Mutating a Minibinder Against the CinA C-terminal Domain-Containing Protein

The target is the CinA C-terminal domain-containing protein from the Terrabacteria group, and the binder is a minibinder of 85 residues.

Target sequence: MKRVVDRLCKLKKTIATMESCTGGGVANEITNIPGASEAIRFSAVTYSNEYKIKMGVPASTIDQYSVYSMETAIDMSHAISKFADSDYGIGVTGKFCKKDPANPEGRDDLVYINIYDRENQKDYGIEVHSEVTTRRKNKAKVIAAITSHLLEIVK

Starting binder sequence: MSAAERAEVAKLIELVDANIRLFTSYFTMLRPTGEVEAQQAEIARLKVLAERAKKSGDIPQLRGLVAQLKALLERGRAYFRRRQQ

Predicted starting complex, target first:
């Protein structure tokens, strides 16, 4: 994450996150970096459908595609970028696996992530399969995937 | 047009616009291929029909466009997921 924040500061660009299952973990990793206040000014933890809608996710997206979908992650990233007036927006929604390998339901173990580049109007979707492990380790897996993709996008 | 009909048209326009926006986002994620070009041509055609239906307020036509856009979005989602492997 340090290289991402350093690049944002050098480019004078900002990032915002709208997070659900990660509980603010993406924003936390960004704010751990010295000088991050120049790169991140606002992020939201929208832990309910009601507050996703209040923060600008269209109700129709959730109604048509579920809160647990790439479509909702896209609209979360767009909504937070618009709200925070940021150059990048990140949306994270999904479920962590319940650690039962005898009942491995694929879609119920997906985390949907979208990184939105507002200037270029380009989206970068990521699907992360959660593992049978702690919620903390699954959050770290999601954050690592986001970090590696940001290193390719922010240049 | 009645108040109930105006409300239905507004709702359907919101669904049309939402699905066009969401498909556009999927399209920016995909590498150019023959399938992606075919999907792009289809969305361009549906956008033209959507503008006409919005101006006329034709409820059956707007409902049909919502259904077609959802089907196209499903094609895009399936193609994106396959390319992630």
């Amino acid at each position: 994450m340090k290289r991402v924040v350093d690049r944002l500061c050098k480019l004078k660009k900002t990032i915002a996150t709208m997070e659900s299952c990660t509980g603010g973990g993406v924003a936390n990793e960004i704010t751990n970096i010295p000088g991050a206040s120049e790169a991140i000014r606002f992020s939201a933890v929208t832990y309910s459908n009601e507050y996703k809608i209040k923060m600008g996710v269209p109700a129709s997206t959730i109604d048509q595609y579920s809160v647990y979908s790439m479509e909702t992650a896209i609209d979360m990233s767009h909504a937070i970028s618009k709200f925070a007036d940021s150059d990048y927006g990140i949306g994270v929604t999904g479920k962590f696996c319940k650690k039962d390998p005898a009942n491995p339901e694929g879609r119920d173990d997906l985390v949907y992530i979208n990184i939105y580049d507002r200037e270029n109007q380009k989206d970068y979707g990521i699907e992360v399969h959660s593992e049978v492990t702690t919620r903390r380790k699954n959050k770290a897996k999601v954050i690592a995937a986001i970090t590696s993709h940001l290193l390719e996008i922010v240049k | 047009m009645s108040a109930a009909e105006r409300a239905e048209v507004a709702k359907l326009i919101e669904l049309v616009d939402a699905n066009i926006r969401l498909f556009t986002s999927y399209f920016t994620m995909l590498r150019p291929t023959g399938e992606v070009e075919a999907q792009q041509a289809e969305i361009a055609r549906l956008k033209v029909l959507a503008e006409r239906a919005k101006k006329s307020g034709d409820i059956p036509q707007l409902r049909g466009l919502v259904a077609q856009l959802k089907a196209l979005l499903e094609r895009g989602r399936a193609y994106f997921r396959r390319r992630q492997q």

Every structure and every binding outcome described here is a computer prediction, and none of it has been measured in a laboratory.

The first mutant takes the starting design as its parent, and a mutant becomes the new parent only when it is predicted to bind better. It carries glutamate 51 to aspartate, in the binder's helix 2, where Glu51 has no steady contact with the target. Introducing this mutation into the binder is predicted to leave its affinity for the target unchanged, so the parent stays. Asp51 touches nothing either. The likely reason is that the change keeps the negative charge and happens away from the interface.

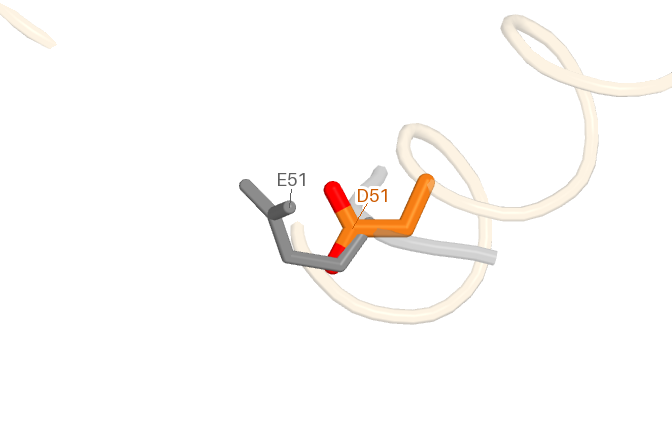
Glutamate 51 to aspartate, with the old side chain in gray and the new one in orange; no target residue, which would be blue, is close enough to be drawn. Dashes in these pictures mark polar contacts in a single prediction; the text follows the consensus of the predictions, so the two can differ.

The next mutant carries asparagine 19 to phenylalanine, in helix 1 of the binder. In the parent, Asn19 hydrogen-bonds to the target's Gln64 and Tyr65, both on a target helix. The way I see it, this mutation is a heavy predicted loss for binding, and the parent is kept. The model no longer settles on one way of docking the binder, so no new contacts can be read. Phenylalanine's side chain cannot form hydrogen bonds like these, which probably contributes.

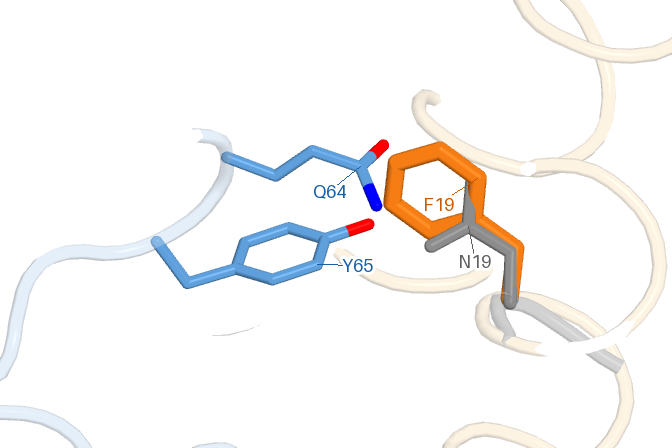
Asparagine 19 to phenylalanine, laid onto the earlier design's pose, with target residues Gln64 and Tyr65.

Now arginine 83 to glutamine, near the end of helix 3. Arg83 has no steady contact with the target. Once the mutation is introduced, the binder becomes a tighter binder by prediction, and this mutant is the new parent. Gln83 has no steady contact either. The mutation removes a positive charge, but the contacts do not show why that should help, so the gain is best recorded without an explanation.

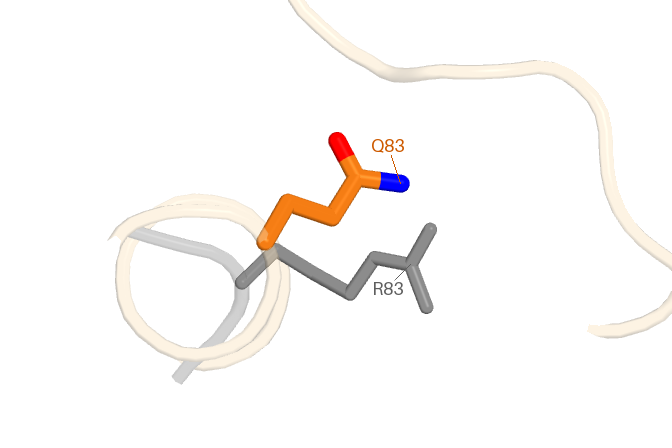
Arginine 83 to glutamine; no target residue is close enough to be drawn.

Phenylalanine 80 to tryptophan comes next, also in helix 3. Phe80 lies against the target's Met70 and Gly125, the latter on a strand. Binding verdict for this mutation: improved, as predicted, and the mutant becomes the parent. Trp80 keeps both contacts and adds Glu127. Nearby, the binder's Lys70 now packs against Tyr65, while Leu73 and Arg77 pack against Glu71. Tryptophan's larger aromatic surface probably covers more of this patch.

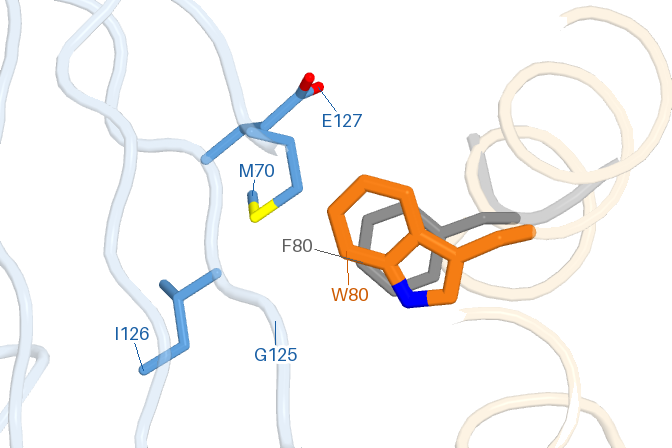
Phenylalanine 80 to tryptophan, beside target residues Met70, Gly125, Ile126 and Glu127.

The following mutant carries arginine 77 to aspartate, again in helix 3. Arg77 packs against the target's Glu71 and forms a salt bridge with it. Introducing this mutation into the binder is predicted to decrease its affinity for the target sharply, and the parent is retained. The prediction offers no dependable docked arrangement to inspect. The likely trouble is charge: aspartate is negative, like Glu71, so an attraction gives way to a potential repulsion.

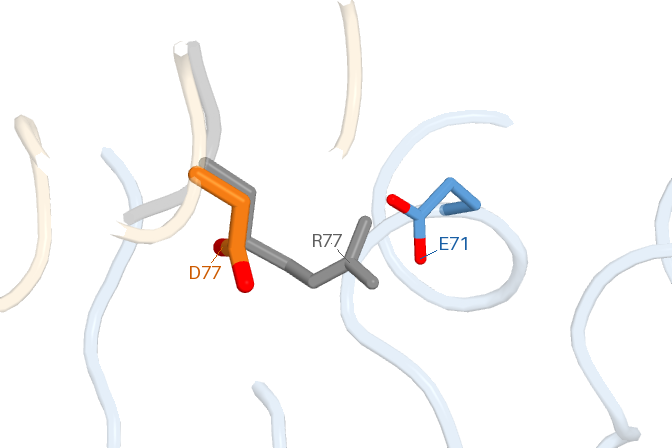
Arginine 77 to aspartate, laid onto the earlier design's pose, with target residue Glu71.

Two mutations now arrive together in helix 1: leucine 15 to alanine and arginine 21 to histidine. Leu15 packs against the target's Gln64, and Arg21 forms a salt bridge with Asp75. The way I see it, the pair is a non-event for binding, at least in the prediction, and the parent stays. Ala15 makes only faint contact with Ser60 and Gln64. His21 gives up the salt bridge but packs against His78 and hydrogen-bonds to it, while the binder's Ala18 now meets Pro58. Perhaps the new contacts offset the lost ones, though the separate effects cannot be told apart.

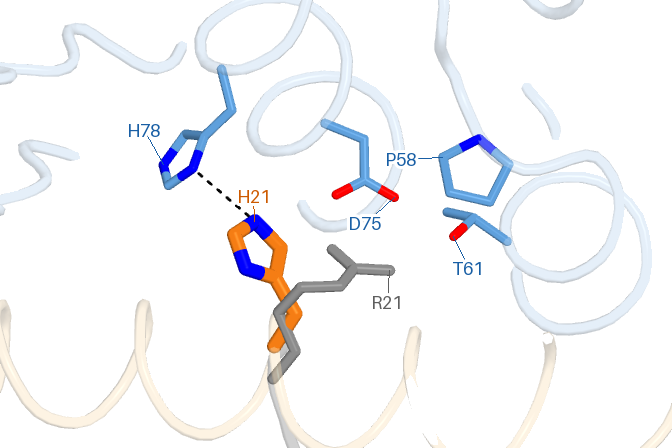
Arginine 21 to histidine, from the double mutant, with target residues Pro58, Thr61, Asp75 and His78.

Leucine 73 to phenylalanine is next, in helix 3, where Leu73 packs against the target's Tyr65 and Glu71. Once it is introduced, the binder becomes a much weaker binder by prediction, and the parent is kept. Phe73 still touches both residues. Thr28 gains a hydrogen bond to Asp123 and Met29 reaches Met70, but Arg77 loses its packing on Glu71. Those contacts do not account for so large a drop; the bulk of the ring may fit poorly here.

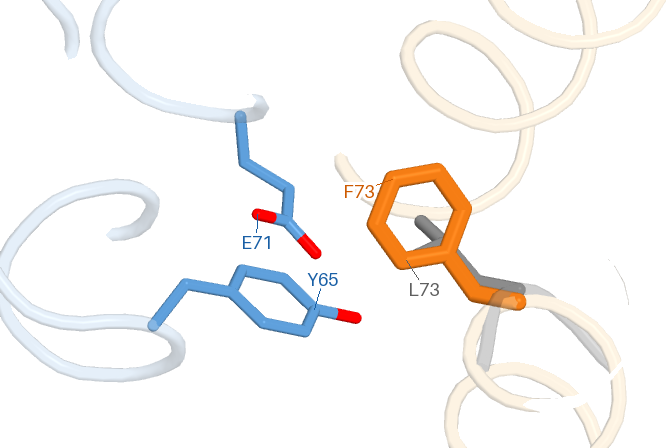
Leucine 73 to phenylalanine, with target residues Tyr65 and Glu71.

The next mutant returns to position 80 with tryptophan 80 to asparagine. Trp80 covers Met70, Gly125 and Glu127 on the target. Binding verdict for this mutation: worsened, and by a wide margin in the prediction, so the parent stays. Asn80 only grazes Gly125, and the packing of Leu73 and Arg77 on Glu71 disappears too. A small polar side chain probably cannot replace the broad aromatic surface.

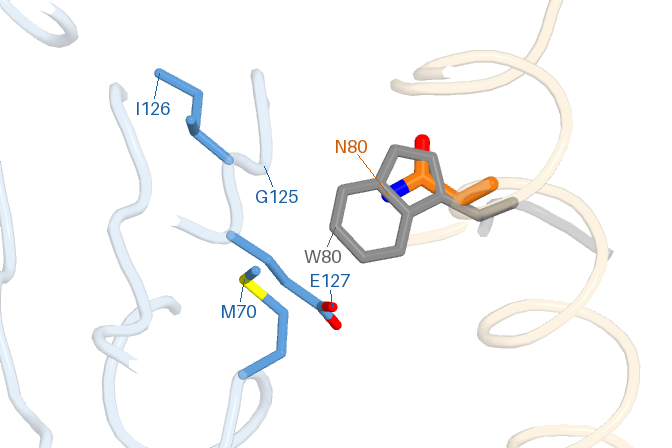
Tryptophan 80 to asparagine, with target residues Met70, Gly125, Ile126 and Glu127.

Another double mutant combines serine 25 to phenylalanine in helix 1 with arginine 81 to glutamate in helix 3. Ser25 packs against the target's Ile74 and Asp123 and hydrogen-bonds to Asp123; Arg81 forms a salt bridge with Glu127. Introducing both mutations into the binder is predicted to decrease its affinity for the target severely, and the parent remains. Phe25 packs on Ile74 and His78 but leaves Asp123. Glu81 sits close to Glu127, like charge against like. Asn19 gains packing on Tyr65, while Leu22 and Met29 lose contact with Ile74, and Arg77 loses its packing on Glu71. Repulsion at Glu127 is a plausible contributor, but the pair does not reveal which mutation costs more.

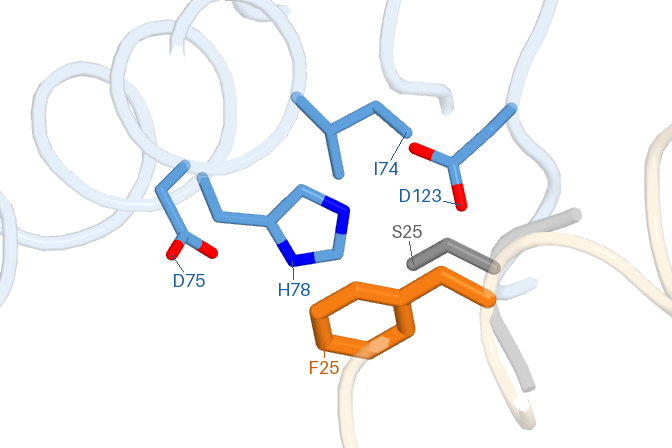
Serine 25 to phenylalanine, from the double mutant, with target residues Ile74, Asp75, His78 and Asp123.

Position 73 is tested again, with leucine 73 to glutamine. The parent's Leu73 still packs against Tyr65 and Glu71. The way I see it, this mutation is a loss for binding, a plain one in the prediction, and the parent is kept. Gln73 holds both contacts and adds a hydrogen bond to Glu71, while Lys70 gains one to the backbone of Gln64. Even so, the added polarity probably suits the spot less well than leucine's nonpolar side chain.

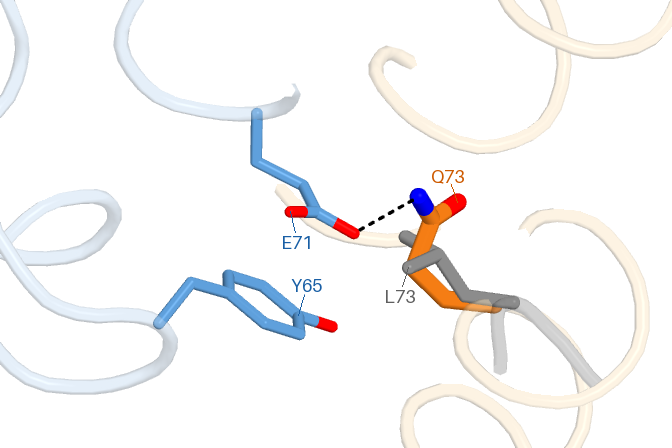
Leucine 73 to glutamine, with target residues Tyr65 and Glu71.

The next pair is alanine 18 to methionine in helix 1 and isoleucine 43 to methionine in helix 2. Ala18 makes only slight contact with the target's Ser60 and Gln64, and Ile43 has no steady contact. Once both are introduced, the binder becomes a tighter binder by prediction, and the double mutant is the new parent. Met18 packs against Ser60, Thr61 and Gln64, and the binder's Glu14 gains a hydrogen bond to Ser60. Met43 still touches nothing. The longer side chain at 18 is the likelier source of the gain, but the two mutations are not separated.

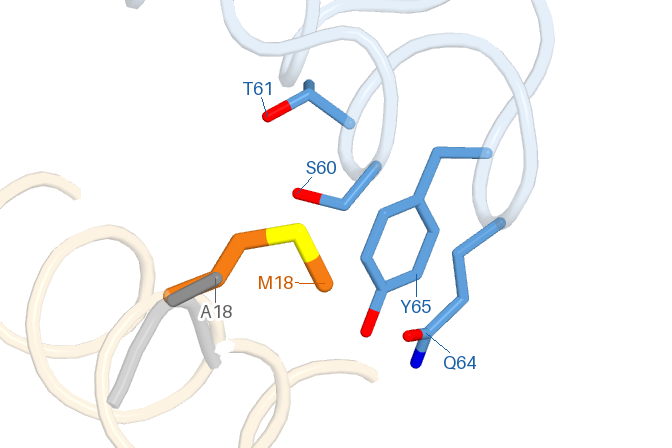
Alanine 18 to methionine, from the double mutant, with target residues Ser60, Thr61, Gln64 and Tyr65.

Methionine 29 to histidine follows, in helix 1. Met29 packs against the target's Ile74, Asp123 and Gly125. Binding verdict for this mutation: worsened, as predicted, and the parent stays. His29 touches Tyr124 instead. Thr28 loses its backbone hydrogen bond to Lys122, and Lys70 trades its packing on Tyr65 for a hydrogen bond to Gln64. Histidine is more polar than methionine, which may be why it fails to replace the contact with Ile74.

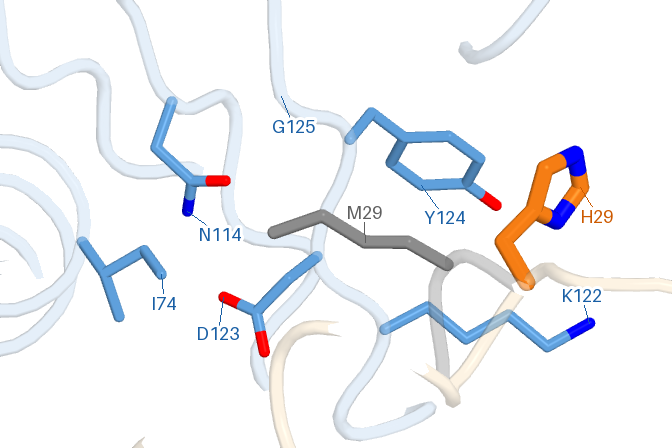
Methionine 29 to histidine, with target residues Ile74, Asn114, Lys122, Asp123, Tyr124 and Gly125.

Two more mutations come as a pair: methionine 18 to asparagine in helix 1 and lysine 70 to tryptophan in helix 3. Met18 packs against Ser60, Thr61 and Gln64, and Lys70 against Gln64 and Tyr65. Introducing both into the binder is predicted to decrease its affinity for the target, so the parent is retained. Asn18 hydrogen-bonds to Ser60 and Thr61, and Trp70 keeps only Tyr65. Glu14 loses its hydrogen bond to Ser60, Leu22 its packing on Ile74, and Ser25 its packing on Asp123. Less packing around Gln64 may matter, but neither mutation can be blamed alone.

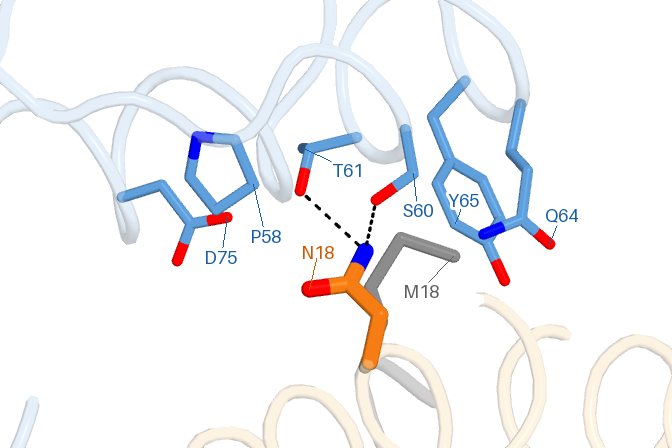
Methionine 18 to asparagine, from the double mutant, with target residues Pro58, Ser60, Thr61, Gln64, Tyr65 and Asp75.

Next comes leucine 22 to serine, in helix 1. Leu22 packs against the target's Tyr65, Glu71 and Ile74. The way I see it, this mutation is a loss for binding, and a large one in the prediction; the parent stays. Ser22 has only weak contact with Tyr65 and Glu71. Met18 lets go of Thr61, Tyr26 of Ile74 and Lys70 of Tyr65. Serine is probably too small and too polar to fill leucine's place.

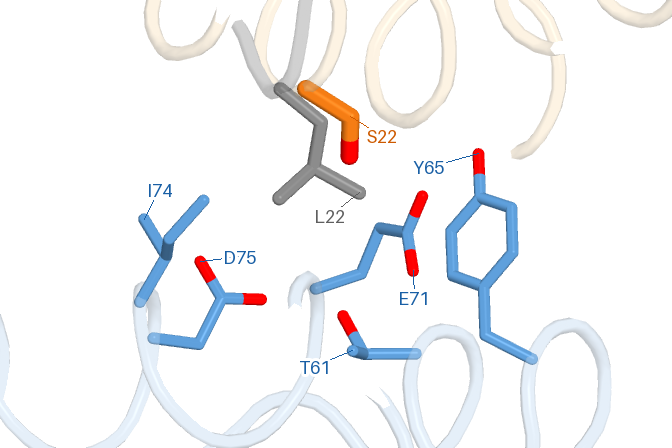
Leucine 22 to serine, with target residues Thr61, Tyr65, Glu71, Ile74 and Asp75.

Threonine 28 to tyrosine in helix 1 is now paired with tryptophan 80 to tyrosine in helix 3. Thr28 packs on Lys122, hydrogen-bonds to it through its own backbone, and uses its side chain to reach the backbone of Asp123. Trp80 covers Met70, Gly125 and Glu127. Once both are introduced, the binder becomes a far weaker binder by prediction, and the parent is kept. The whole pose shifts. Tyr28 packs on Lys122, Asp123 and Tyr124; Tyr80 keeps Glu127, adding a hydrogen bond to its backbone, but loses Met70 and Gly125. Met18 moves from Ser60 and Thr61 to Glu71, Arg21 now packs on Ile74 and Asp123, and Glu14 loses Ser60. The extra bulk at 28 may force the shift, though the pairing leaves that open.

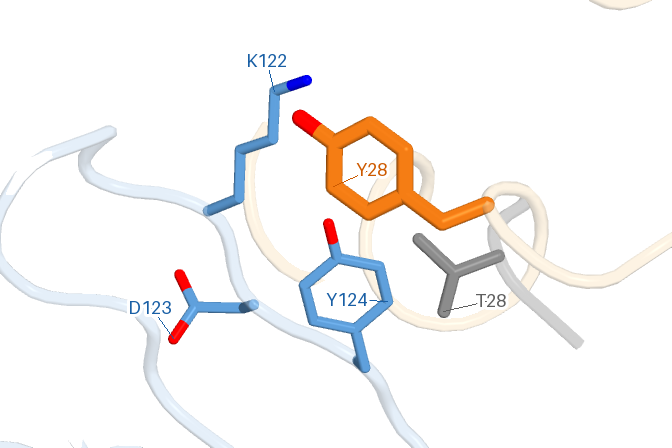
Threonine 28 to tyrosine, from the double mutant, with the old binder laid onto the new pose and target residues Lys122, Asp123 and Tyr124.

Arginine 81 to lysine, in helix 3, revisits the partner of Glu127, which Arg81 both packs against and holds in a salt bridge. Binding verdict for this mutation: steady, as predicted, and the parent is unchanged. Lys81 loses the packing but keeps the salt bridge. Both side chains are positively charged, which probably explains the tie.

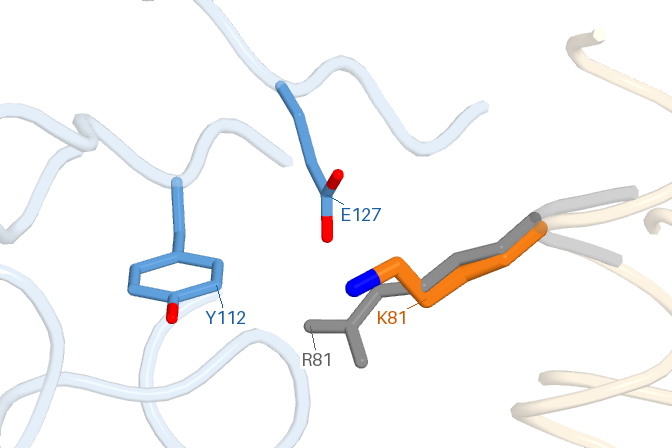
Arginine 81 to lysine, with target residues Tyr112 and Glu127.

The best design overall is therefore the parent carrying arginine 83 to glutamine, phenylalanine 80 to tryptophan, alanine 18 to methionine and isoleucine 43 to methionine. It is predicted to bind far more strongly than the starting design.

Best binder sequence: MSAAERAEVAKLIELVDMNIRLFTSYFTMLRPTGEVEAQQAEMARLKVLAERAKKSGDIPQLRGLVAQLKALLERGRAYWRRQQQ

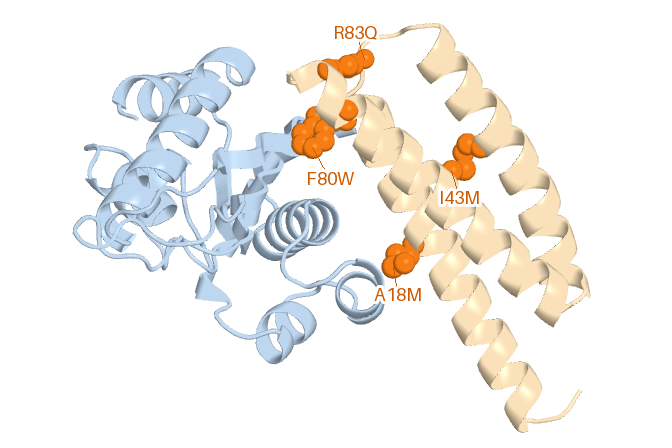
The whole complex, with the target in pale blue, the binder in pale orange, and the side chains that differ from the starting design as orange spheres.

What this target seems to want is a nonpolar core ringed by well-placed charge. The predictions favor leucine at 22, against Tyr65, Glu71 and Ile74, and methionine at 29, against Ile74, Asp123 and Gly125. At 73 they favor leucine over both a larger ring and a polar chain, even though those substitutes keep its contacts. At 80 they favor tryptophan, which outdoes phenylalanine and asparagine; tyrosine was tried there only alongside another mutation.

Around that core, the predictions favor asparagine at 19 for Gln64 and Tyr65, and a positive charge at 77 facing Glu71. At 81, arginine and lysine serve about equally well opposite Glu127, and a negative charge looks unwise, though it was tested only in a pair. Methionine at 18 looks useful against Ser60, Thr61 and Gln64, with the same caution. Large aromatics at 25 and 28 appear only in pairs that fare badly, so keeping the small serine and threonine is the safer choice. Positions 15 and 21 seem more tolerant, judging from one joint change. Finally, the gain at 83 is a reminder that a residue without contacts can still shift a prediction, for reasons the contacts do not reveal.